Our target was a subtilisin inhibitor domain-containing protein from Amycolatopsis.

Target sequence: MPLSTFAAVATLLAVAAPAHHDSSLTLTLRDDAGRIASVTLDCGPAGGSHPQHDRACQTLDSVDGDFDRLPQEQLLCPMIYAPVTATATGHWHARPVGFSRSYPNQCSANAGTASVFDFS

Starting nanobody, numbered sequentially along the chain: EVQLVESGGGVVQPGGSLRLSCAASGFTYSNAWSYWYRQAAGIERELIASISRDGSTTYVDSVKGRFTISRDNSENTMYLQMNSLRAEDTGLYYCAATVIFDDGDDTRVKVYWGQGTLVTVSS

The predicted pose of the binder on its target:
């Protein structure tokens, strides 16, 4: 009778530590047609669906999560009126976050938020 | 017009359970990022659990596995189920919410706090 040799591969199941982030936010952009783009942004460590979460977290760290203090950039934006409203909800460390601001277009929103809302 | 009212606090022995409630008026929890905080004497208020607008939950490590945040949209009430209570869980428990108000022309986002409910864990 042929003996099948089974190599017992001990599959090392790594127990993943639960994901923990010091801060978690939902960021949205809403245009004047009612279309909404939304991402999650986790920080400490950086994560979520935000396509530039590492940079966005570094920027928010520099202002301790205070969206009203985000650096303003001097950009020549097109003179096109296509307004967007940016919102942030969630928490930064132990502090709840509430932010809402309207901009005349996406370029102005990027300039006004150090591109934290550059994900649409 | 917005109010958050906590209830369900009290005195309980170690190993016991309590369920805290946070009834809301002036908004619906489906439009809110919602939180439970606690404050022990002489310590800064700490975030212990949160539930995002889409229902994703987070917990601080000291309560993970013992506490459960949830909400009932039909009752417009948020809950904190606290099991396996310990003396270090004693403190004043607050609910809070970050609420989006959108009236078509204007979008406002505001943070609201409840007044707190006391939980005492002692033999």
């Amino acid at each position: 009778m042929p003996l099948s040799t089974f190599a017992a591969v001990a599959t090392l199941l790594a127990v993943a530590a639960p994901a923990h982030h010091d801060s978690s936010l939902t960021l949205t952009l809403r245009d004047d047609a009612g279309r909404i783009a939304s991402v999650t942004l986790d920080c400490g460590p950086a994560g979520g669906s935000h396509p530039q979460h590492d940079r966005a977290c570094q920027t928010l760290d520099s202002v301790d999560g205070d969206f009203d203090r985000l650096p303003q950039e001097q950009l020549l934006c097109p003179m096109i009126y296509a307004p967007v409203t940016a919102t942030a909800t969630g928490h930064w460390h132990a502090r709840p976050v509430g932010f809402s601001r309207s901009y005349p277009n996406q370029c102005s929103a990027n300039a006004g938020t150090a591109s934290v809302f550059d994900f649409s | 017009e917005v109010q958050l009212v906590e209830s369900g606090g009290g005195v309980v022995q170690p190993g016991g359970s309590l369920r805290l409630s946070c009834a809301a008026s002036g908004f619906t929890y489906s439009n809110a990022w919602s939180y439970w905080y606690r404050q022990a004497a002489g310590i800064e208020r700490e975030l212990i659990a949160s539930i995002s607008r889409d229902g994703s939950t987070t917990y601080v490590d000291s309560v993970k596995g013992r506490f459960t945040i949830s909400r009932d949209n039909s009752e417009n009430t948020m809950y904190l189920q606290m099991n396996s209570l310990r003396a270090e869980d004693t403190g004043l428990y607050y609910c809070a919410a970050t609420v989006i108000f959108d009236d078509g022309d204007d979008t406002r986002v505001k943070v609201y706090w409840g007044q707190g409910t006391l939980v005492t864990v002692s033999s």

Every structure and every effect on binding here was predicted by computation, and none was measured.

## Variant 1: positions 33 and 98

We began with Trp33Val/Thr98Ser in the binder. Trp33, in CDR1, covered target residues Ser24 to Thr26 and Thr89 to His91. Thr98, in CDR3, touched the target's Thr89 and hydrogen-bonded to its Val97 backbone. The pair ranked about level, so the starting design remained the current lead. Serine preserved threonine's contacts, but valine only grazed Thr89, and the contacts did not explain why that cost so little.

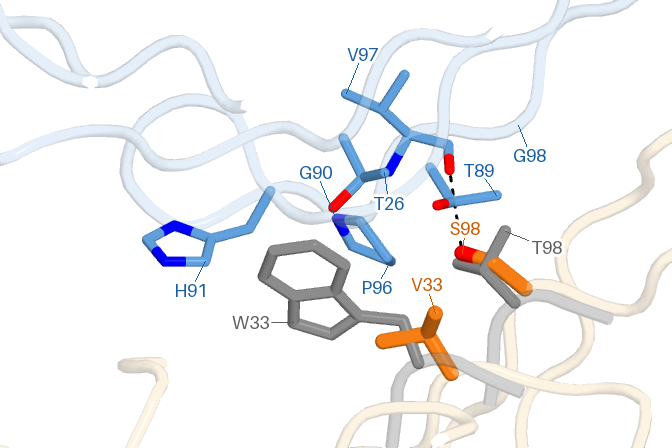
Trp33Val/Thr98Ser, with old side chains in gray, new ones in orange, and target residues including Thr89, His91 and Val97 in blue. In every panel, a dashed line is a polar contact in that particular model; a bond that most other predictions lack is treated as absent in the text.

## Variant 2: position 102

Next came Asp102Trp in CDR3, where the aspartate formed a salt bridge with target Arg30. The calculation strongly favored it, and it became the current lead. Tryptophan lay against the target's Arg30, Ile36 and Thr87, its broad ring probably burying nonpolar surface that aspartate could not cover.

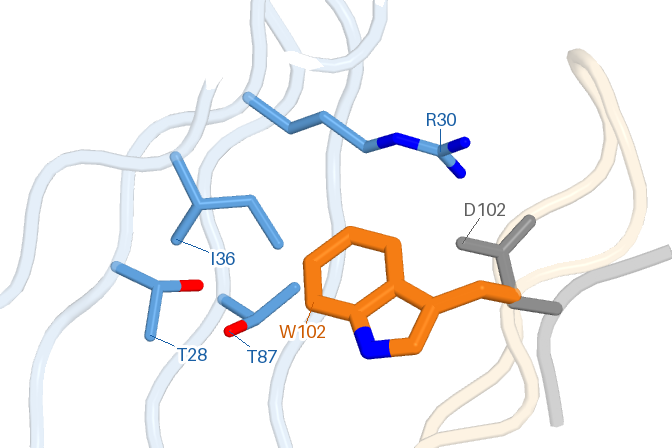
Asp102Trp beside target Arg30, Ile36 and Thr87.

## Variant 3: position 109

Val109Tyr replaced a CDR3 valine nestled against target strand residues Thr87, Gly98, Phe99 and Ser100. The predicted loss was large, and valine stayed. The complex could not be modelled reliably, so crowding by the ring in this background was only a guess.

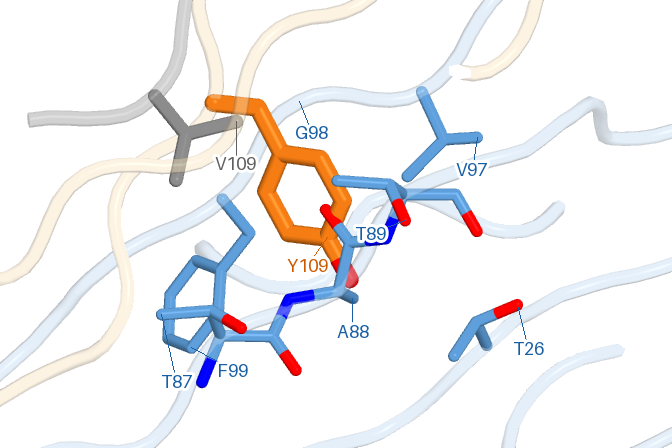
Val109Tyr, overlaid on the earlier design's pose, near target Thr87, Gly98 and Phe99.

## Variant 4: positions 29 and 104

In Tyr29Phe/Gly104Ile, the CDR1 tyrosine had no lasting target contact, while the CDR3 glycine's backbone hydrogen-bonded to target Arg30. This variant was expected to enhance affinity, and both substitutions were carried forward. Phe29 made no consistent contact either, and Ile104 merely brushed Arg30, leaving the gain unexplained.

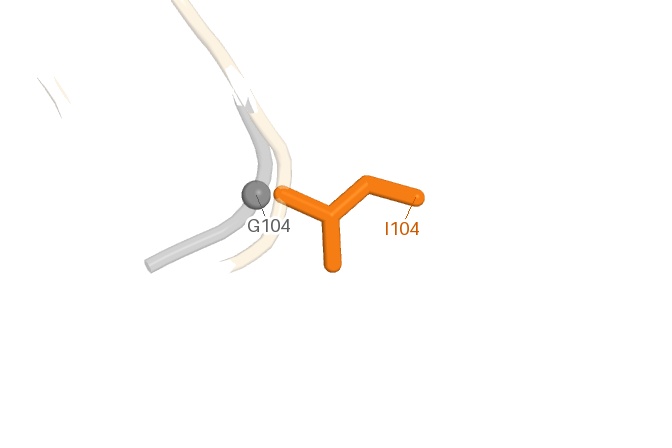
Gly104Ile, with no target residue near enough to be drawn.

## Variant 5: positions 59 and 111

Tyr59His/Val111Tyr changed a CDR2 tyrosine that skimmed target His20 and a CDR3 valine resting on target Pro96. It ranked far worse than the current lead and was dropped. No dependable binding arrangement emerged. Tyrosine may have been too large beside Pro96, although either substitution could have been responsible.

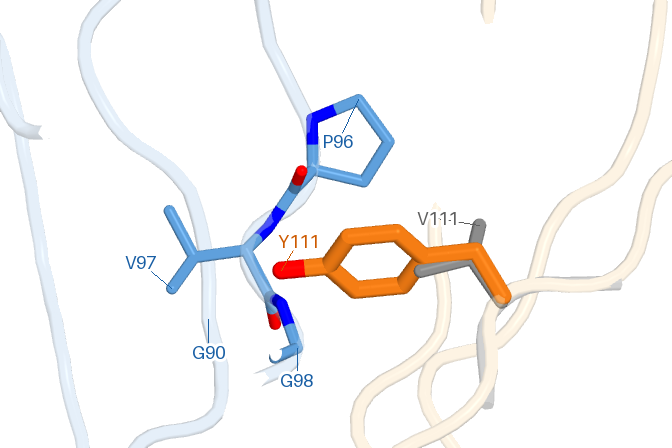
Val111Tyr, overlaid on the earlier design's pose, near target Pro96 and Val97.

## Variant 6: positions 33 and 58

Trp33Ser/Thr58Leu brought us back to the CDR1 tryptophan, which now also hydrogen-bonded to target Thr26 and Thr89. Thr58, in CDR2, lightly touched target Ser24 and His91. The calculation strongly disfavored the pair, and neither was kept. Ser33 retained a hydrogen bond to Thr89 without the packing, and Leu58 made only glancing contacts. Losing the ring may have mattered, but remember that valine had been tolerated here in an earlier background.

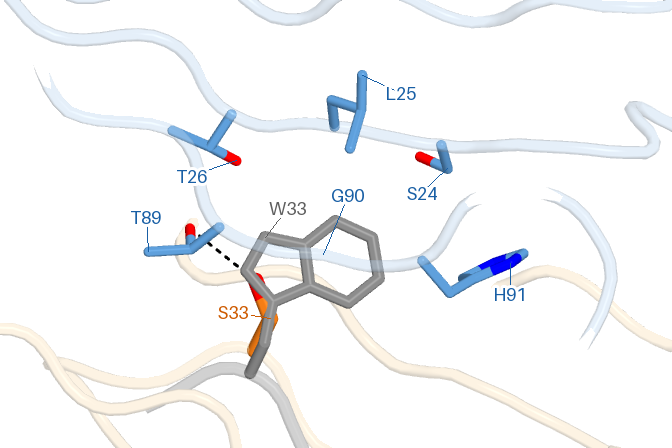
Trp33Ser facing target Ser24, Thr26, Thr89 and His91.

## Variant 7: positions 104 and 111

With Ile104Asn/Val111Phe, the outgoing isoleucine had brushed target Arg30, and the valine had sat on target Pro96. The result was a predicted loss, so the current lead stood. Both new residues kept those contacts, but the binder's Trp113 lost its packing against Pro96, as did its Tyr35 against target His91. Perhaps the phenyl ring displaced its neighbors.

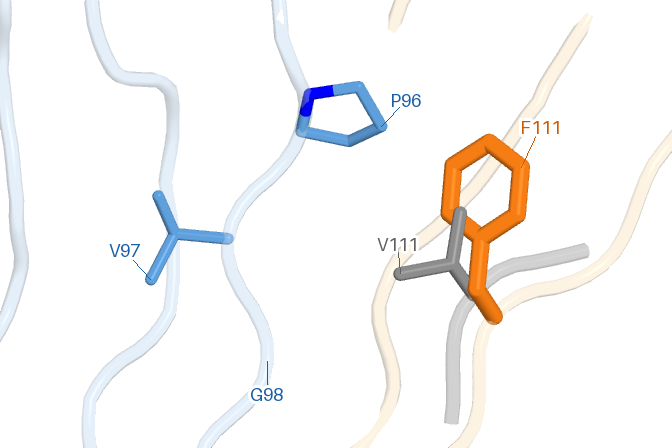
Val111Phe beside target Pro96, Val97 and Gly98.

## Variant 8: positions 98 and 102

Thr98Val/Trp102Asp altered the threonine lying against target Thr89 and the tryptophan covering target Arg30 and Ile36. Expected to reduce affinity sharply, it was set aside. The binder's placement was too uncertain to read contacts from, and we could not separate the loss of a hydroxyl from the loss of a ring.

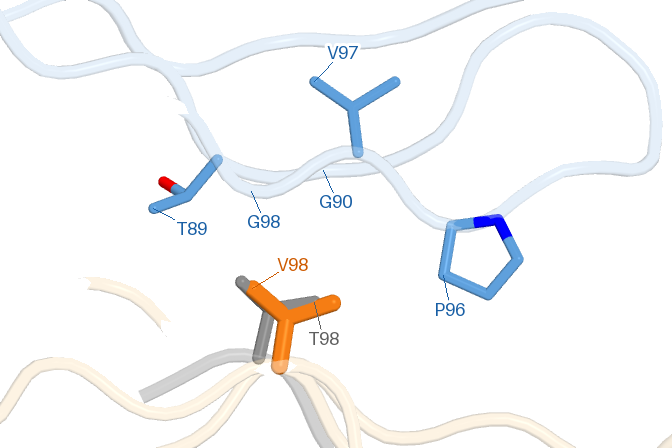
Thr98Val near target Thr89, Pro96 and Val97.

## Variant 9: positions 100 and 102

Staying in CDR3, Ile100Gly/Trp102Tyr replaced an isoleucine that leaned on target Thr89, along with that same tryptophan over Arg30 and Ile36. This ranked far worse and went no further. Gly100 had no stable contact, and Tyr102 settled against target Thr87 instead. Less buried surface and a floppier loop were both plausible causes.

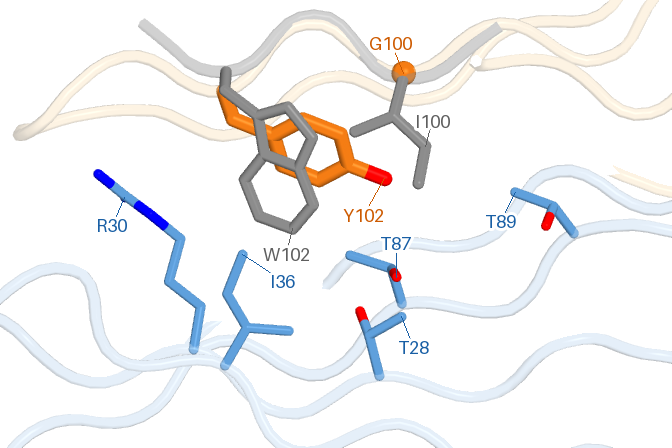
Ile100Gly/Trp102Tyr with target Arg30, Ile36, Thr87 and Thr89.

## Variant 10: positions 35 and 50

Now consider Tyr35Arg/Ser50Arg. Tyr35, in CDR1, hydrogen-bonded to the target's Gly90 backbone and lay against Gly90, His91 and Pro96, while Ser50, in CDR2, just reached His91. A large predicted loss left the current lead in place. There was no trustworthy pose, but two long, positive side chains may have been hard to bury against a patch with little charge.

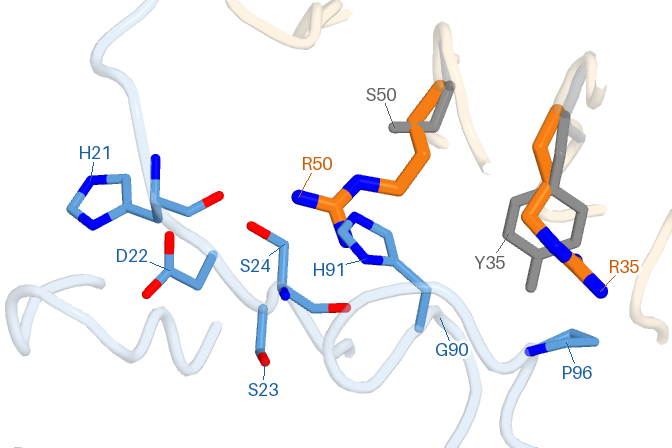
Tyr35Arg/Ser50Arg, overlaid on the earlier design's pose, near target Gly90, His91 and Pro96.

## Variant 11: positions 53 and 102

Arg53Pro/Trp102Asp exchanged a CDR2 arginine at the fringe of target Thr26, Thr28 and Thr89, and the tryptophan on target Arg30 and Ile36. Predicted affinity was essentially unchanged, and the current lead was retained. Pro53 made no persistent contact, while Asp102 regained its salt bridge to Arg30. Aspartate thus seemed workable in some settings, though the contacts did not reveal why it cost so little here.

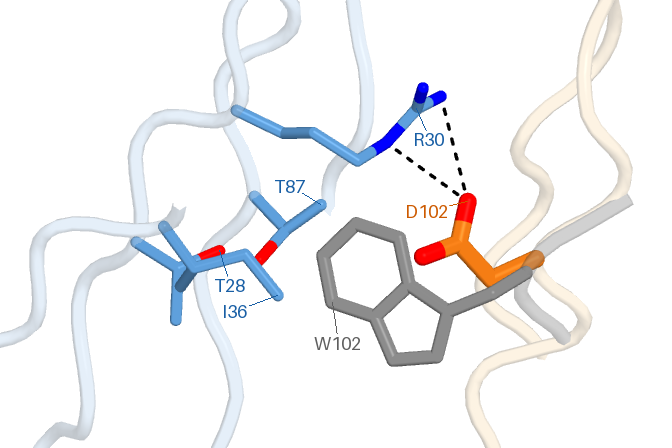
Trp102Asp beside target Arg30, Ile36 and Thr87.

## Variant 12: positions 35 and 98

Tyr35Thr/Thr98His replaced the tyrosine bonded to target Gly90 and the threonine touching target Thr89. It was heavily disfavored by the calculation and discarded. The model found no convincing way to seat this binder. Threonine was probably too short to reach as tyrosine had, and histidine may have added crowding.

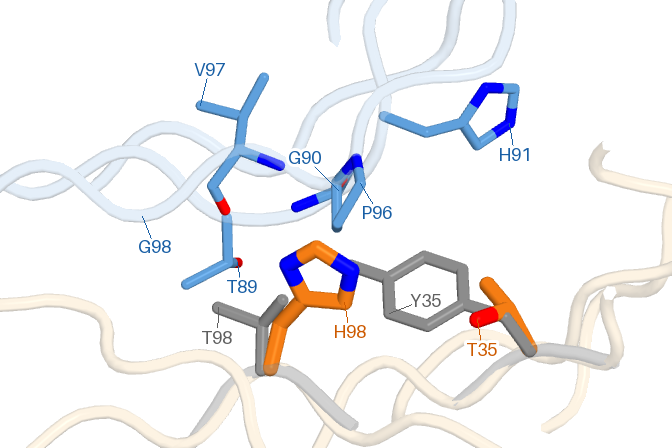
Tyr35Thr/Thr98His, overlaid on the earlier design's pose, near target Thr89, Gly90 and Pro96.

## Variant 13: positions 105 and 111

Asp105Glu/Val111Ile lengthened two CDR3 residues, an aspartate without regular target contact and the valine on target Pro96. The variant ranked better and became the current lead. Glu105 stayed unengaged, and Ile111 still met Pro96. Isoleucine's extra carbon may have improved that fit, but neither substitution was tried alone.

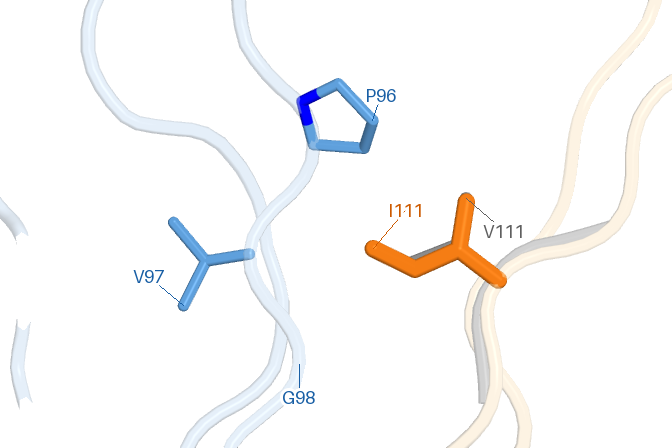
Val111Ile beside target Pro96, Val97 and Gly98.

## Variant 14: position 109

Val109Leu returned us to the valine contacting target Thr87 and Gly98 to Ser100. The substitution was expected to reduce affinity greatly and was not adopted. Leucine kept Gly98 to Ser100 but lost Thr87. The binder's Trp102 also left Thr87, and its Thr107 lost a backbone hydrogen bond to Ser100. Leucine's different branching may have shifted the loop along these strands.

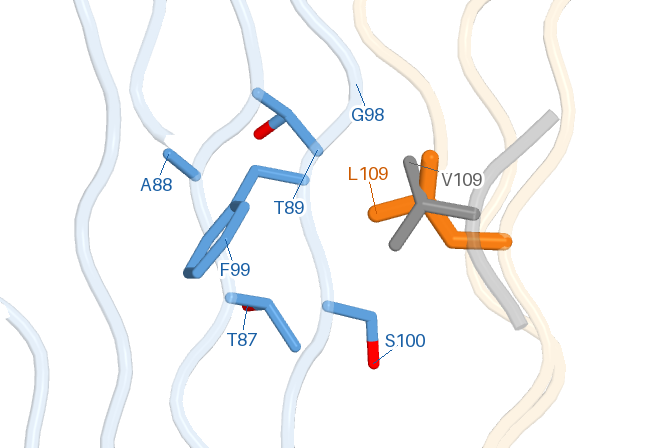
Val109Leu among target Thr87, Gly98, Phe99 and Ser100.

## Variant 15: positions 107 and 109

Thr107Gly/Val109Tyr changed that same valine plus a CDR3 threonine, which touched target Thr85 and bonded through its backbone to target Ser100. The calculation disfavored the pair, so nothing was carried forward. Gly107 kept only the hydrogen bond. Tyr109 lay on target Gly98 and Phe99, bonding to the Gly98 backbone, while binder Trp102 traded target Ile36 for Thr85. Glycine's flexibility may have partly accommodated the ring.

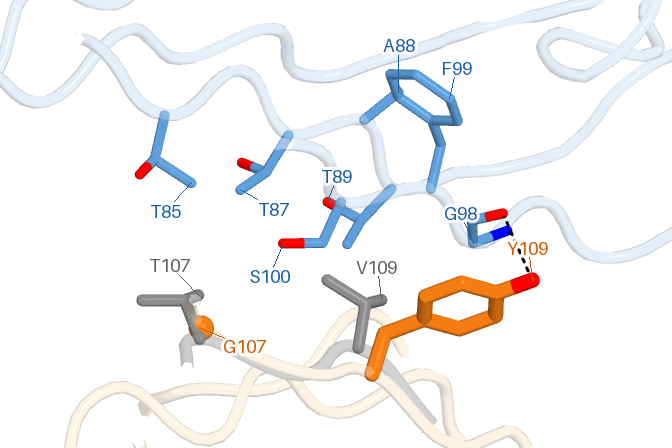
Thr107Gly/Val109Tyr with target Thr85, Gly98, Phe99 and Ser100.

## Variant 16: positions 35 and 108

In Tyr35Ile/Arg108Trp, the tyrosine had engaged target Gly90 and Pro96, and the CDR3 arginine had grazed target Ser100. Here we saw a steep predicted loss, and the current lead held. Ile35 scarcely reached target Gly90 and His91, and Trp108 remained peripheral. Binder Thr98 gained contacts nearby, but Trp102 lost target Thr87, and Thr107 its bond to Ser100. The missing tyrosine, a disturbed CDR3, or both could have been the cause.

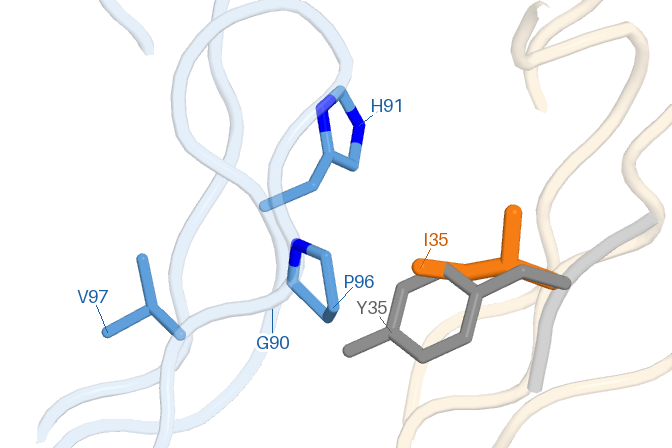
Tyr35Ile facing target Gly90, His91 and Pro96.

## Variant 17: positions 108 and 109

Arg108Tyr/Val109Tyr replaced the arginine skirting target Ser100 and the valine against target Thr87 and Gly98 to Ser100. It ranked about even with the current lead, which was kept. Tyr108 only brushed Ser100, Tyr109 rested on Gly98 and Phe99, and binder Trp102 again swapped target Ile36 for Thr85. Tolerance of Tyr109 apparently depended on the surrounding sequence, for reasons the contacts left unclear.

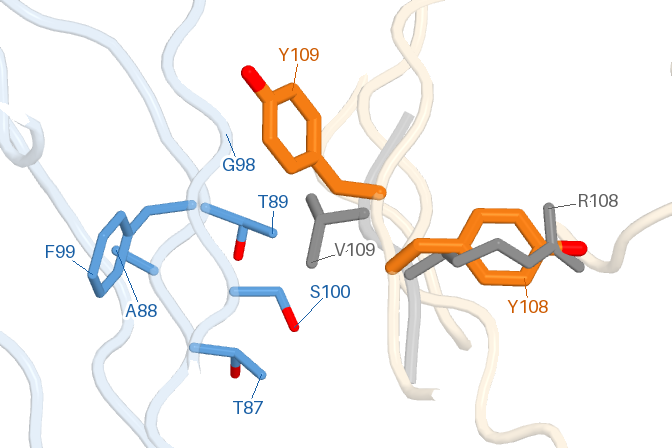
Arg108Tyr/Val109Tyr with target Thr87, Gly98, Phe99 and Ser100.

## The overall picture

The best design was variant 13, which carried Tyr29Phe/Asp102Trp/Gly104Ile/Asp105Glu/Val111Ile. It ranked far better than the start, with a confidently predicted interface.

Final sequence: EVQLVESGGGVVQPGGSLRLSCAASGFTFSNAWSYWYRQAAGIERELIASISRDGSTTYVDSVKGRFTISRDNSENTMYLQMNSLRAEDTGLYYCAATVIFWDIEDTRVKIYWGQGTLVTVSS

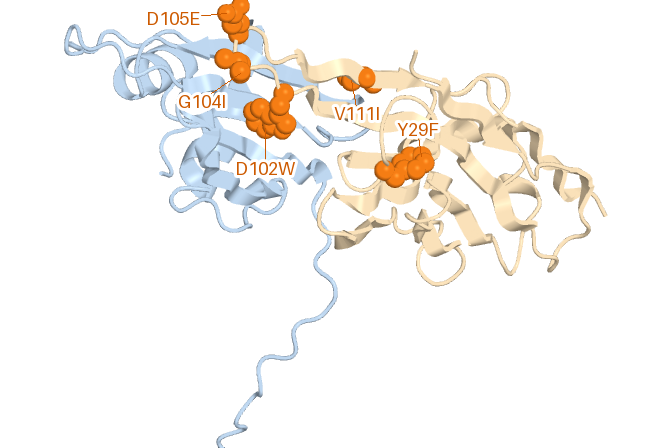
The whole final complex, with the target in pale blue, the binder in pale orange, and side chains that differ from the start as orange spheres.

So what did this target want from a binder? The predictions favored covering its exposed strands with aromatic and compact, branched side chains, supported by hydrogen bonds to its backbone. In CDR1, that meant Trp33 across the target's Ser24 to Thr26 and Thr89 to His91, and Tyr35 reaching its Gly90 backbone. Trp33 was once replaced without clear cost, whereas every variant lacking Tyr35 ranked far worse, though each carried a second substitution. Framework residues Tyr37, Leu47 and Trp113, never varied, together covered target His91, Ala94 and Pro96.

In CDR3, the predictions favored tryptophan at 102 over target Arg30, Ile36 and Thr87, the only gain traced to a single substitution, although aspartate matched it alongside Pro53. Elsewhere in the loop they preferred beta-branched residues: Thr98 and Ile100 on target Thr89, Thr107 on target Thr85, Val109 between target Thr87 and Phe99, and Ile111 on target Pro96.

The calculations argued against leucine at binder position 109, and against tyrosine there except alongside Tyr108. On the weaker evidence of paired substitutions, they also disfavored aromatic rings at 111, arginines at 35 and 50, and trimming position 33 to serine or position 100 to glycine.